Researcher: The target is an EthD domain-containing protein from Chloroflexota: MFKFVVIYYRVDDEAALEEFYSSTHLPLLEQLPGLQRLEVSRVTSQPFGRSRFHLMIETYFSSEAALREALLSRPGLEMMDALRPWSENKLIAWFYADSFAEER

The starting binder is an antibody Fv: VH: QVQLVQSGAEVKKPGSSVKVSCKASGGSLNNLIISWVRQAPGQGLEYLGWILPKGGLTKYNEKFKGRVTITADKSTSTAYMELSSLRSEDTAVYYCARLFGTYDKGGEYIAYWGQGTMVTVSS VL: DVVMTQSPLSLPVTLGQPASISCRSSQSVLFMGFINLLYWFQQRPGQSPRRLIYKGSFRDSGVPDRFSGSGSGTDFTLKISRVEAEDVGVYYCMQGLQSPYTFGQGTKLEIK

Structure prediction before any mutation:
């Protein structure tokens, strides 16, 4: 599986971040063609100190080609536009990953 | 259909400030970056900065170094651009625009420009 | 800042003939390896600008298909397959990758 990951850092106004995620980011994610799995993780704590991370979104695709097609779709292009302000203010990390899982 | 309607022309003295408004009608400021762009008479386009009202995020062109402040009032669907310490070279038409799209539920995704606001700085 | 350079700056064209406008950026505007953050605008005389092309090659809703955008990375082209009288105006490219976003100088298209 191939995935696209977005991690939001903690911000002073977490309610505004959550509103943006739920009303803007998430609806566009749900429209991505070829999306096979969506995982949303809210960071509760870390072993020492306050976590720099708030929210992690993982979207899964069958291949890198499927992911690129999704990101070039209309909802994908719109999602990238919506996320760009967060990236420019260094409030998200985002990346591609080749994902390998074993069931145990 | 969304329209961006700006406040009227202004004549200002050097050293003063101007605040231009940009009201979205037929839609909401939510989910969209509002950009500010200016055009001096007979010249090209220059980007000033943007605001994302829903996240409270802004970014400014560092050329203006603290002279530009961009804000938004979601309750009135209005964005504002304030330029301080005005100089004669700030004489321009100031545009607000939706240049970058986000999903607009039920609406078409297209860019919109306000009608422009002429700001004249003269001594 | 990313410098956007347009060529030509003045473009007289015979009605019905093709037109081509070049835009070169001082840095690649390729985002995440495959998305070009490059935009084309048209400004008719006395009007606000209007977007024609987004992300290098995608046409805005309502833009006639005689307009097309192509290119990648640093070199981009806007083509008009058959110029009509309504196409008179100034055309700007803009990069949207790195703040501040920057425009080319403009290309003035005229009917000769």
């Amino acid at each position: 599986m191939f995935k696209f990951v977005v991690i939001y850092y903690r911000v002073d106004d977490e309610a505004a971040l959550e509103e943006f995620y739920s009303s803007t980011h998430l609806p566009l994610l749900e429209q991505l063609p070829g999306l096979q799995r969506l995982e949303v993780s809210r960071v509760t704590s870390q072993p020492f100190g306050r976590s720099r991370f708030h929210l992690m979104i993982e979207t899964y695709f069958s291949s890198e080609a499927a992911l690129r097609e999704a990101l070039l779709s209309r909802p994908g292009l719109e999602m990238m536009d919506a996320l760009r302000p967060w990236s420019e203010n260094k409030l998200i990390a985002w990346f591609y990953a080749d994902s390998f899982a074993e069931e145990r | 259909q969304v329209q961006l309607v700006q406040s009227g022309a202004e004549v200002k003295k050097p050293g003063s400030s101007v605040k231009v408004s940009c009201k979205a009608s037929g839609g909401s400021l939510n989910n969209l970056i509002i950009s500010w762009v200016r055009q001096a008479p007979g010249q090209g386009l220059e980007y000033l900065g943007w605001i994302l009202p829903k996240g409270g995020l802004t970014k400014y062109n560092e050329k203006f170094k603290g002279r530009v402040t961009i804000t938004a009032d979601k309750s009135t669907s209005t964005a504002y651009m304030e330029l301080s310490s005005l100089r004669s070279e700030d004489t321009a038409v100031y545009y607000c625009a939706r240049l970058f799209g986000t999903y607009d539920k039920g609406g078409e995704y297209i860019a919109y420009w306000g009608q422009g606001t002429m700001v004249t700085v003269s001594s | 800042d990313v410098v956007m350079t347009q060529s030509p700056l003045s473009l007289p064209v015979t009605l019905g003939q093709p037109a081509s406008i070049s835009c070169r950026s001082s840095q690649s505007v390729l985002f995440m390896g495959f998305i070009n953050l490059l935009y084309w605008f048209q400004q008719r005389p006395g009007q606000s600008p209007r977007r024609l092309i987004y992300k290098g090659s995608f046409r805005d809703s309502g833009v006639p298909d005689r307009f097309s955008g192509s290119g990648s990375g640093t070199d981009f082209t806007l083509k008009i397959s058959r110029v009509e009288a309504e196409d008179v105006g100034v055309y700007y490219c803009m990069q949207g990758l790195q703040s501040p976003y920057t425009f080319g100088q403009g290309t003035k298209l005229e009917i000769k």

How does it sit?

Modeller: All structures and binding effects here are computed, not measured. Binder residues are marked heavy or light and numbered sequentially along each chain; the rest are the target's. Heavy I33, W50, L52 and L57 surround the target's helical P85. Light CDR1 covers a largely hydrophobic patch including L71, L72, M80 and W94, and both chains make polar contacts with D81 and E88. This design is our first reference.

Researcher: Light F34 rests against the target's R68, L71 and L72. Would binding be better or worse after F to V at position 34?

Modeller: Neither, it is predicted to be similar, so the reference stays. Valine keeps only R68, but new contacts elsewhere, including light I35 against target L77, may compensate.

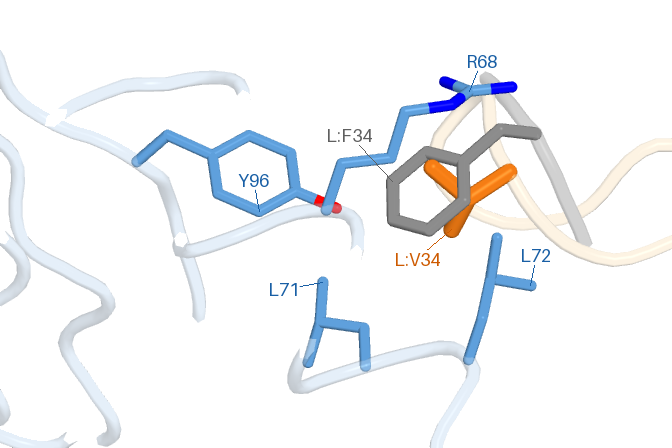
F to V at light position 34, with the old side chain gray, the new one orange and target R68, L71 and L72 blue. Here and below, any dashes link polar atoms that lie close in one sampled model; some don't hold up in repeat predictions, and the text doesn't count them.

Researcher: What happens with F to D at that same light position, plus I to L at heavy position 33, which touches target P85?

Modeller: Predicted binding deteriorates sharply, and no reliable pose emerges. A carboxylate beside the target's leucines could be costly, though this round alone cannot separate the mutations.

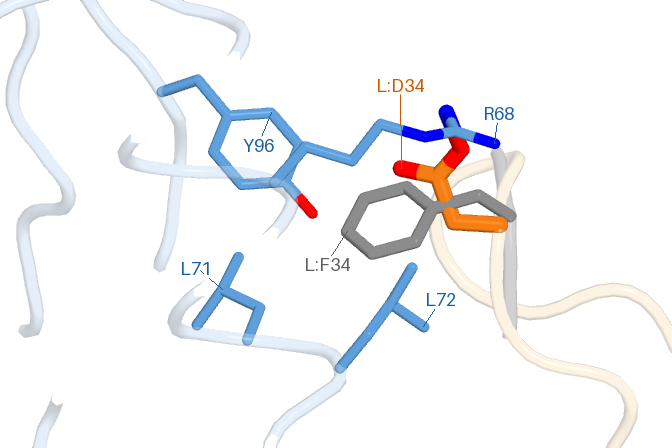
F to D at light position 34, with target R68, L71 and L72.

Researcher: Light I35 grazes the target's L71, L72, L77 and M80. Where does I to E at position 35 land?

Modeller: On par with the reference in the predictions. Glutamate lies against L77 and M80, perhaps through its methylenes, while heavy-chain hydrogen bonds to T24 and D81 disappear. It is not kept.

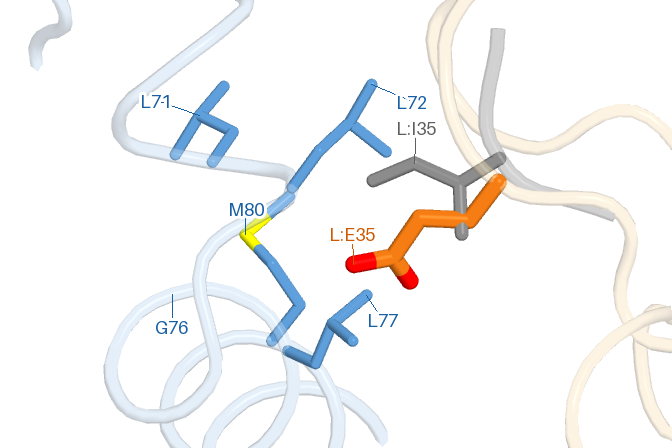
I to E at light position 35, with target L71, L72, L77 and M80.

Researcher: Suppose I to L at heavy position 33, against target P85, comes alone. What happens?

Modeller: Computed binding stays put, as does the reference. Leucine preserves the P85 contact, which points to light D34 as the likely problem in the earlier pair.

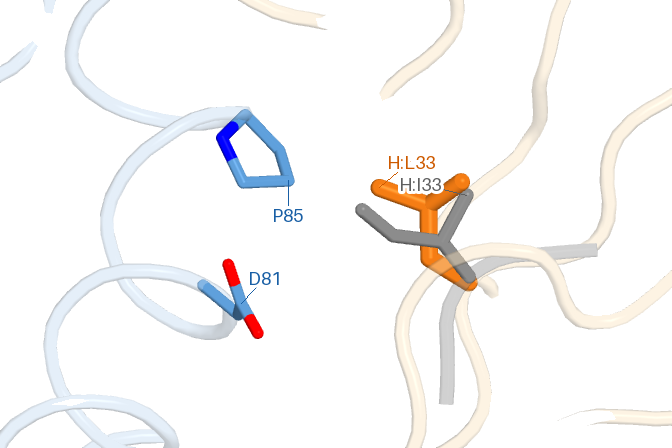
I to L at heavy position 33, with target D81 and P85.

Researcher: Heavy F100 leans on target D81. Which way does binding move with F to K at position 100?

Modeller: Downward, by prediction. Lysine forms a salt bridge with E88 but sits near the positive R84. That repulsion, with lost heavy-chain contacts to E19, T24 and W86, may outweigh the bridge.

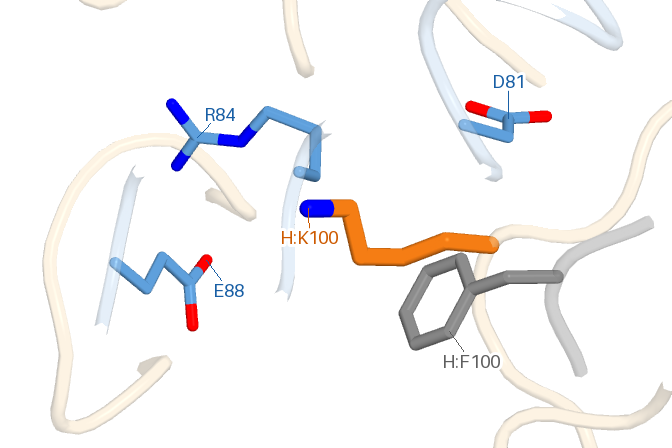
F to K at heavy position 100, with target D81, R84 and E88.

Researcher: Heavy K54 touches target E19 and F20 and hydrogen-bonds to S23, while heavy T102 brushes E78 and A82. Is K to R at position 54 with T to S at position 102 neutral?

Modeller: Yes, it is predicted neutral, and neither is kept. Arginine exchanges the F20 and S23 contacts for a salt bridge with E19, plausibly an even trade. Serine makes no lasting contact.

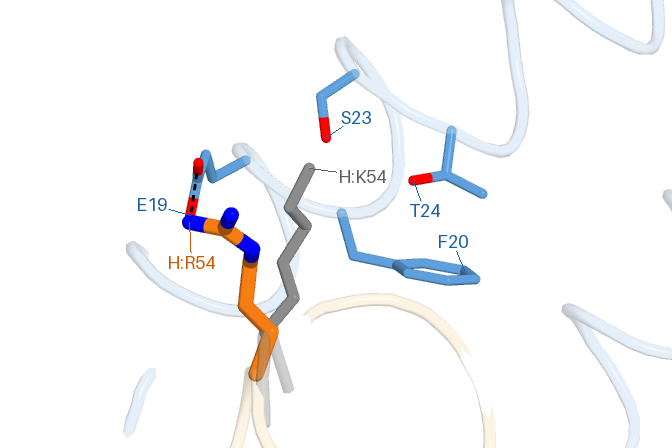
K to R at heavy position 54, with target E19, F20 and S23.

Researcher: Heavy Y103 touches target L28 and makes a backbone hydrogen bond to E78. Is binding better or worse after Y to K at position 103, plus F to P at heavy position 100, beside target D81?

Modeller: Worse, the predictions suggest. Proline has no stable partner, lysine only skims E78, and heavy T58 loses its bond to target N89. Lost aromatic packing or an altered CDR3 shape could be responsible.

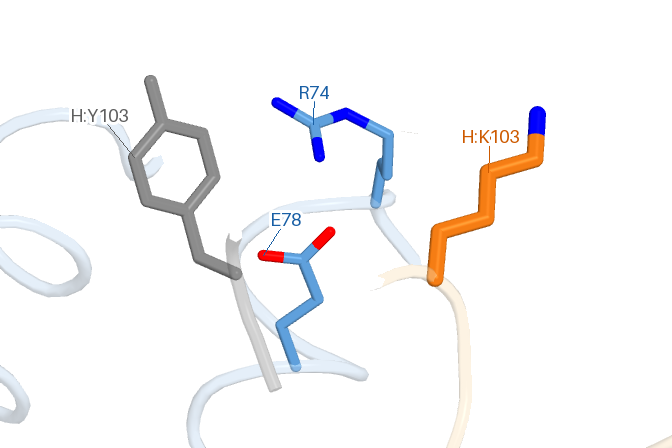
Y to K at heavy position 103, with the old binder laid onto the new pose beside target R74 and E78.

Researcher: What happens when the binder carries F to K at light position 34, where the ring meets target R68, L71 and L72?

Modeller: Binding is expected to deteriorate greatly, with no dependable pose. Lysine might repel R68, but aspartate also appears harmful here, so the cost of burying either charge is a likelier common explanation.

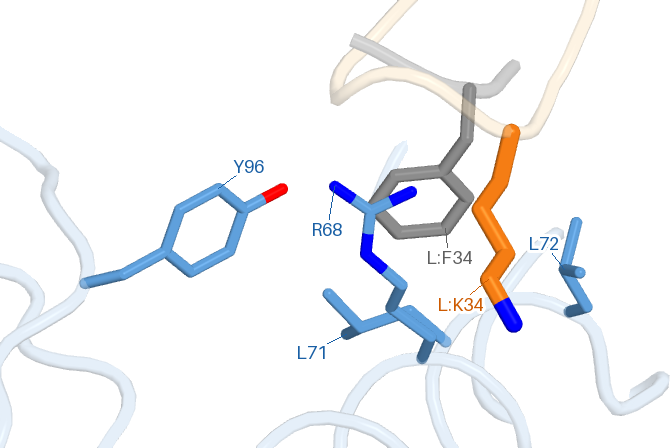
F to K at light position 34, laid onto the earlier pose beside target R68, L71 and L72.

Researcher: Heavy W50 contacts target P85 and hydrogen-bonds to E88; heavy L57 meets P85, W86 and L91. Where does W to K at position 50 with L to R at position 57 land?

Modeller: Far below the reference in predicted binding. There is no trustworthy pose to read, but both mutations put charge into the nonpolar cluster around P85, which probably disrupts it.

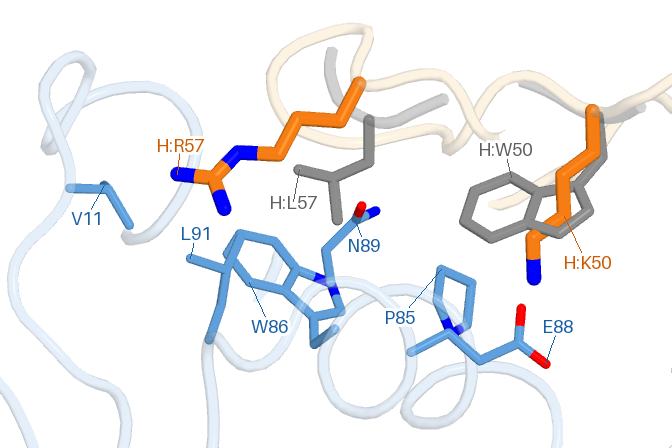
W to K at heavy position 50 and L to R at 57, laid onto the earlier pose beside target P85, W86, E88 and L91.

Researcher: Light F31 lies against target M80 and W94, and light L37 just reaches R84. Suppose we introduce F to L at position 31 and L to E at position 37?

Modeller: Predicted binding increases greatly, and this pair becomes the reference. Light L31 touches its partners only faintly, while light E37 forms a salt bridge with R84, despite the negative D81 nearby. Pairing with that arginine is a plausible reason, but neither mutation is tested alone.

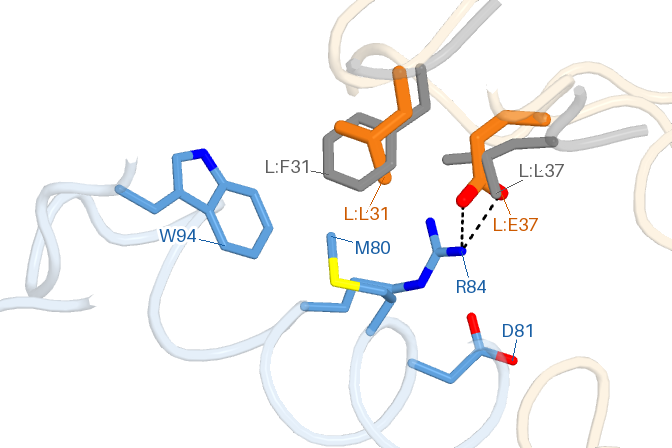
F to L at light position 31 and L to E at 37, with target M80, D81, R84 and W94.

Researcher: Heavy T58 makes a backbone hydrogen bond to target N89, and light Y101 hydrogen-bonds to R84 and E88. Which way does binding move with T to N at position 58 and Y to K at position 101?

Modeller: Nowhere; the prediction stays flat and the reference holds. Asparagine keeps the backbone bond. Lysine gains a salt bridge with E88 but approaches R84, so attraction and repulsion may cancel.

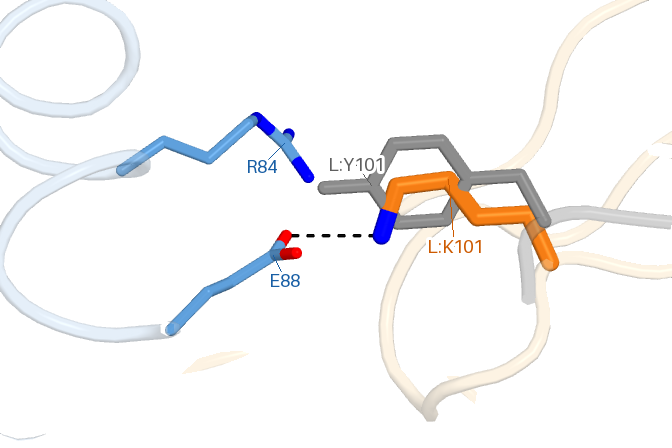
Y to K at light position 101, with target R84 and E88.

Researcher: Heavy L52 sits against target P85. Is L to I at position 52 neutral?

Modeller: No, it is predicted to be detrimental. Isoleucine still touches P85, so the contacts do not explain the drop.

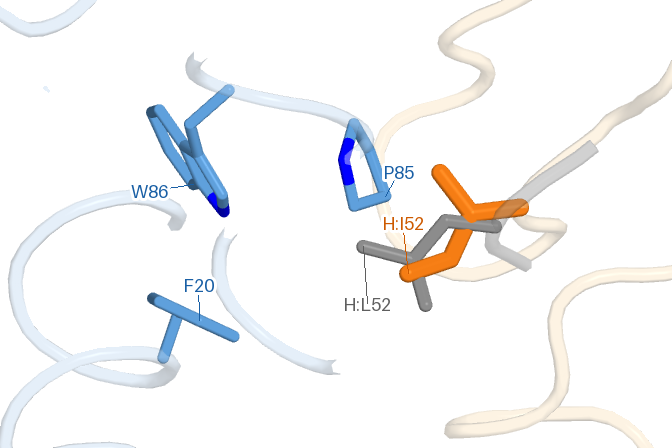
L to I at heavy position 52, with target F20, P85 and W86.

Researcher: Heavy I33 now touches target R84 as well as P85. Is binding better or worse after I to T at position 33?

Modeller: Neither, modelled binding is similar, and isoleucine stays. Threonine gives up R84 but, like leucine earlier, retains P85, which may be all this position needs.

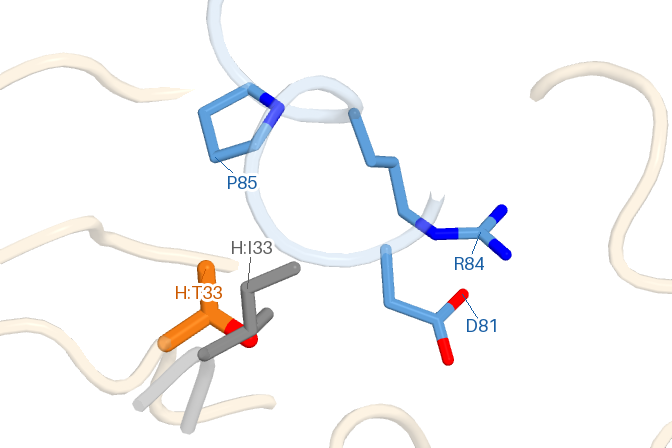
I to T at heavy position 33, with target D81, R84 and P85.

Researcher: In this reference, light F34 contacts target R68, L71, L72 and Y96. What happens with F to V at position 34 here?

Modeller: Predicted binding improves, and the mutation joins the reference. Valine gives up Y96 but holds R68 and both leucines, while light I35 gains L77. The same mutation is neutral in the starting design, so light L31 and E37 may seat the loop in a way that suits a smaller side chain.

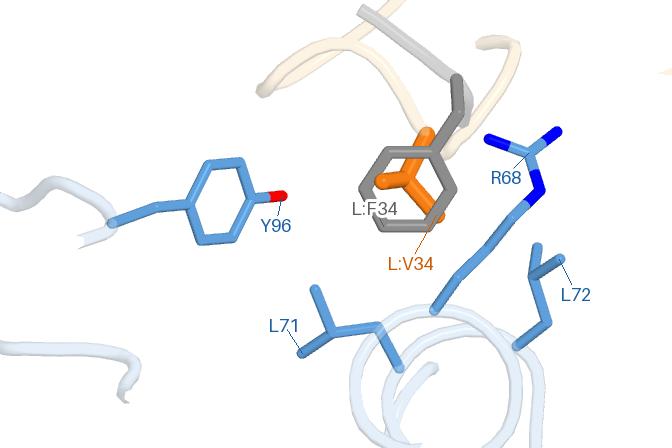
F to V at light position 34, with target R68, L71, L72 and Y96.

Researcher: Heavy N31 hydrogen-bonds to target T24, and heavy W50 covers P85 and E88. Where does N to L at position 31 with W to A at position 50 land?

Modeller: Below the reference, as computed. Neither new residue holds a contact, and bonds from heavy G101 to D81 and light S99 to E88 vanish. New bonds from heavy K54 to S23 and T24 apparently cannot compensate. Either mutation could be responsible.

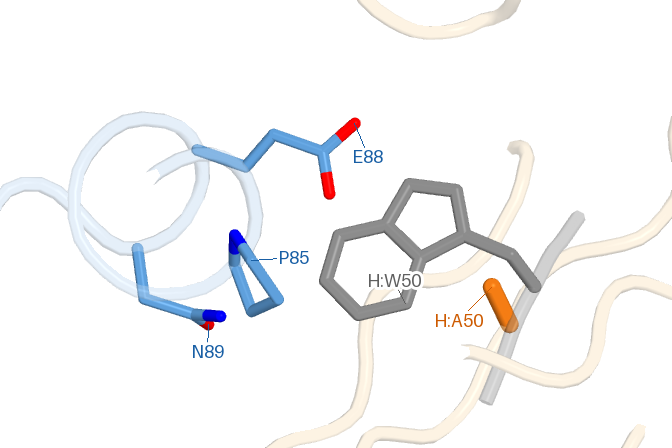
W to A at heavy position 50, with target P85, E88 and N89.

Researcher: Heavy L32 has no regular partner, and heavy K54 now forms a salt bridge with target E19. Suppose we introduce L to D at position 32 and K to L at position 54?

Modeller: Expected binding stays put, so neither is adopted. Aspartate also lacks a partner, while leucine settles against A16, E19 and F20. That packing may replace the salt bridge.

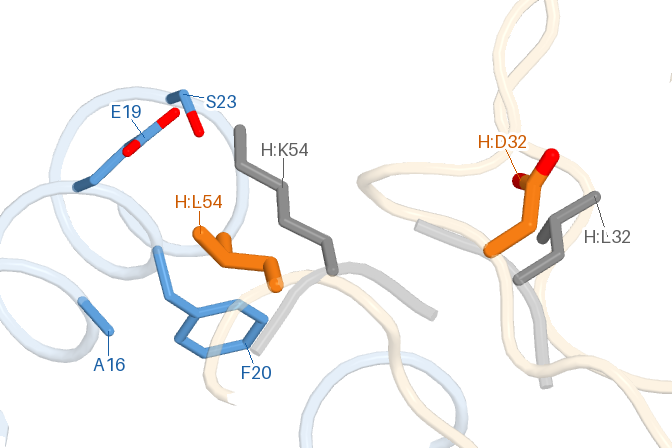
L to D at heavy position 32 and K to L at 54, with target A16, E19 and F20.

Researcher: Which design ranks highest overall?

Modeller: The one with three light-chain mutations: F to L at position 31, F to V at position 34 and L to E at position 37. Its modelled interface is confident, and it is predicted to bind far better than the start.

Its sequence is: VH: QVQLVQSGAEVKKPGSSVKVSCKASGGSLNNLIISWVRQAPGQGLEYLGWILPKGGLTKYNEKFKGRVTITADKSTSTAYMELSSLRSEDTAVYYCARLFGTYDKGGEYIAYWGQGTMVTVSS VL: DVVMTQSPLSLPVTLGQPASISCRSSQSVLLMGVINELYWFQQRPGQSPRRLIYKGSFRDSGVPDRFSGSGSGTDFTLKISRVEAEDVGVYYCMQGLQSPYTFGQGTKLEIK

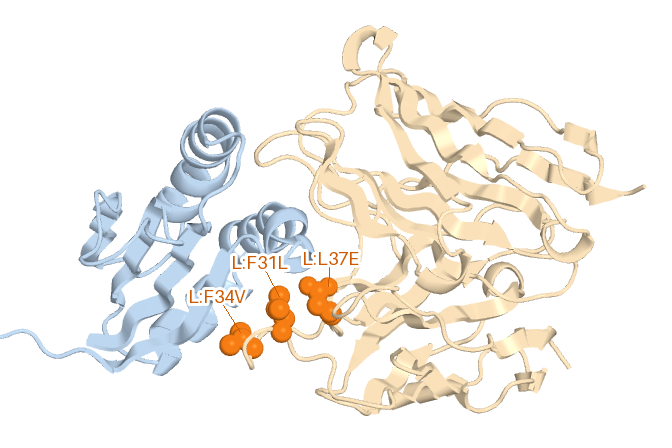
The final complex, with the target pale blue, the binder pale orange and side chains that differ from the start as orange spheres.

Researcher: What does this target want from a binder?

Modeller: The predictions favor polar partners for its charged helical residues, with nonpolar packing on either side. Target R84 pairs with light E37, favored together with light L31. Target D81 pairs with light K55, and E88 accepts hydrogen bonds from light S99 and Y101.

On one side, light M32 reaches the target's aromatic strand residues, and a compact hydrophobe at light position 34 suits L71 and L72 once light L31 and E37 are present. On the other, the predictions favor keeping heavy W50, L52 and L57 around P85, and heavy F100 beside R84. Heavy positions 33 and 54 appear more tolerant.

They argue against charge at light position 34, paired positive charges at heavy positions 50 and 57, lysine at heavy position 100, and even the conservative isoleucine at heavy position 52. A new salt bridge does not by itself ensure better predicted binding, since nearby charges and the contacts surrendered seem to matter too.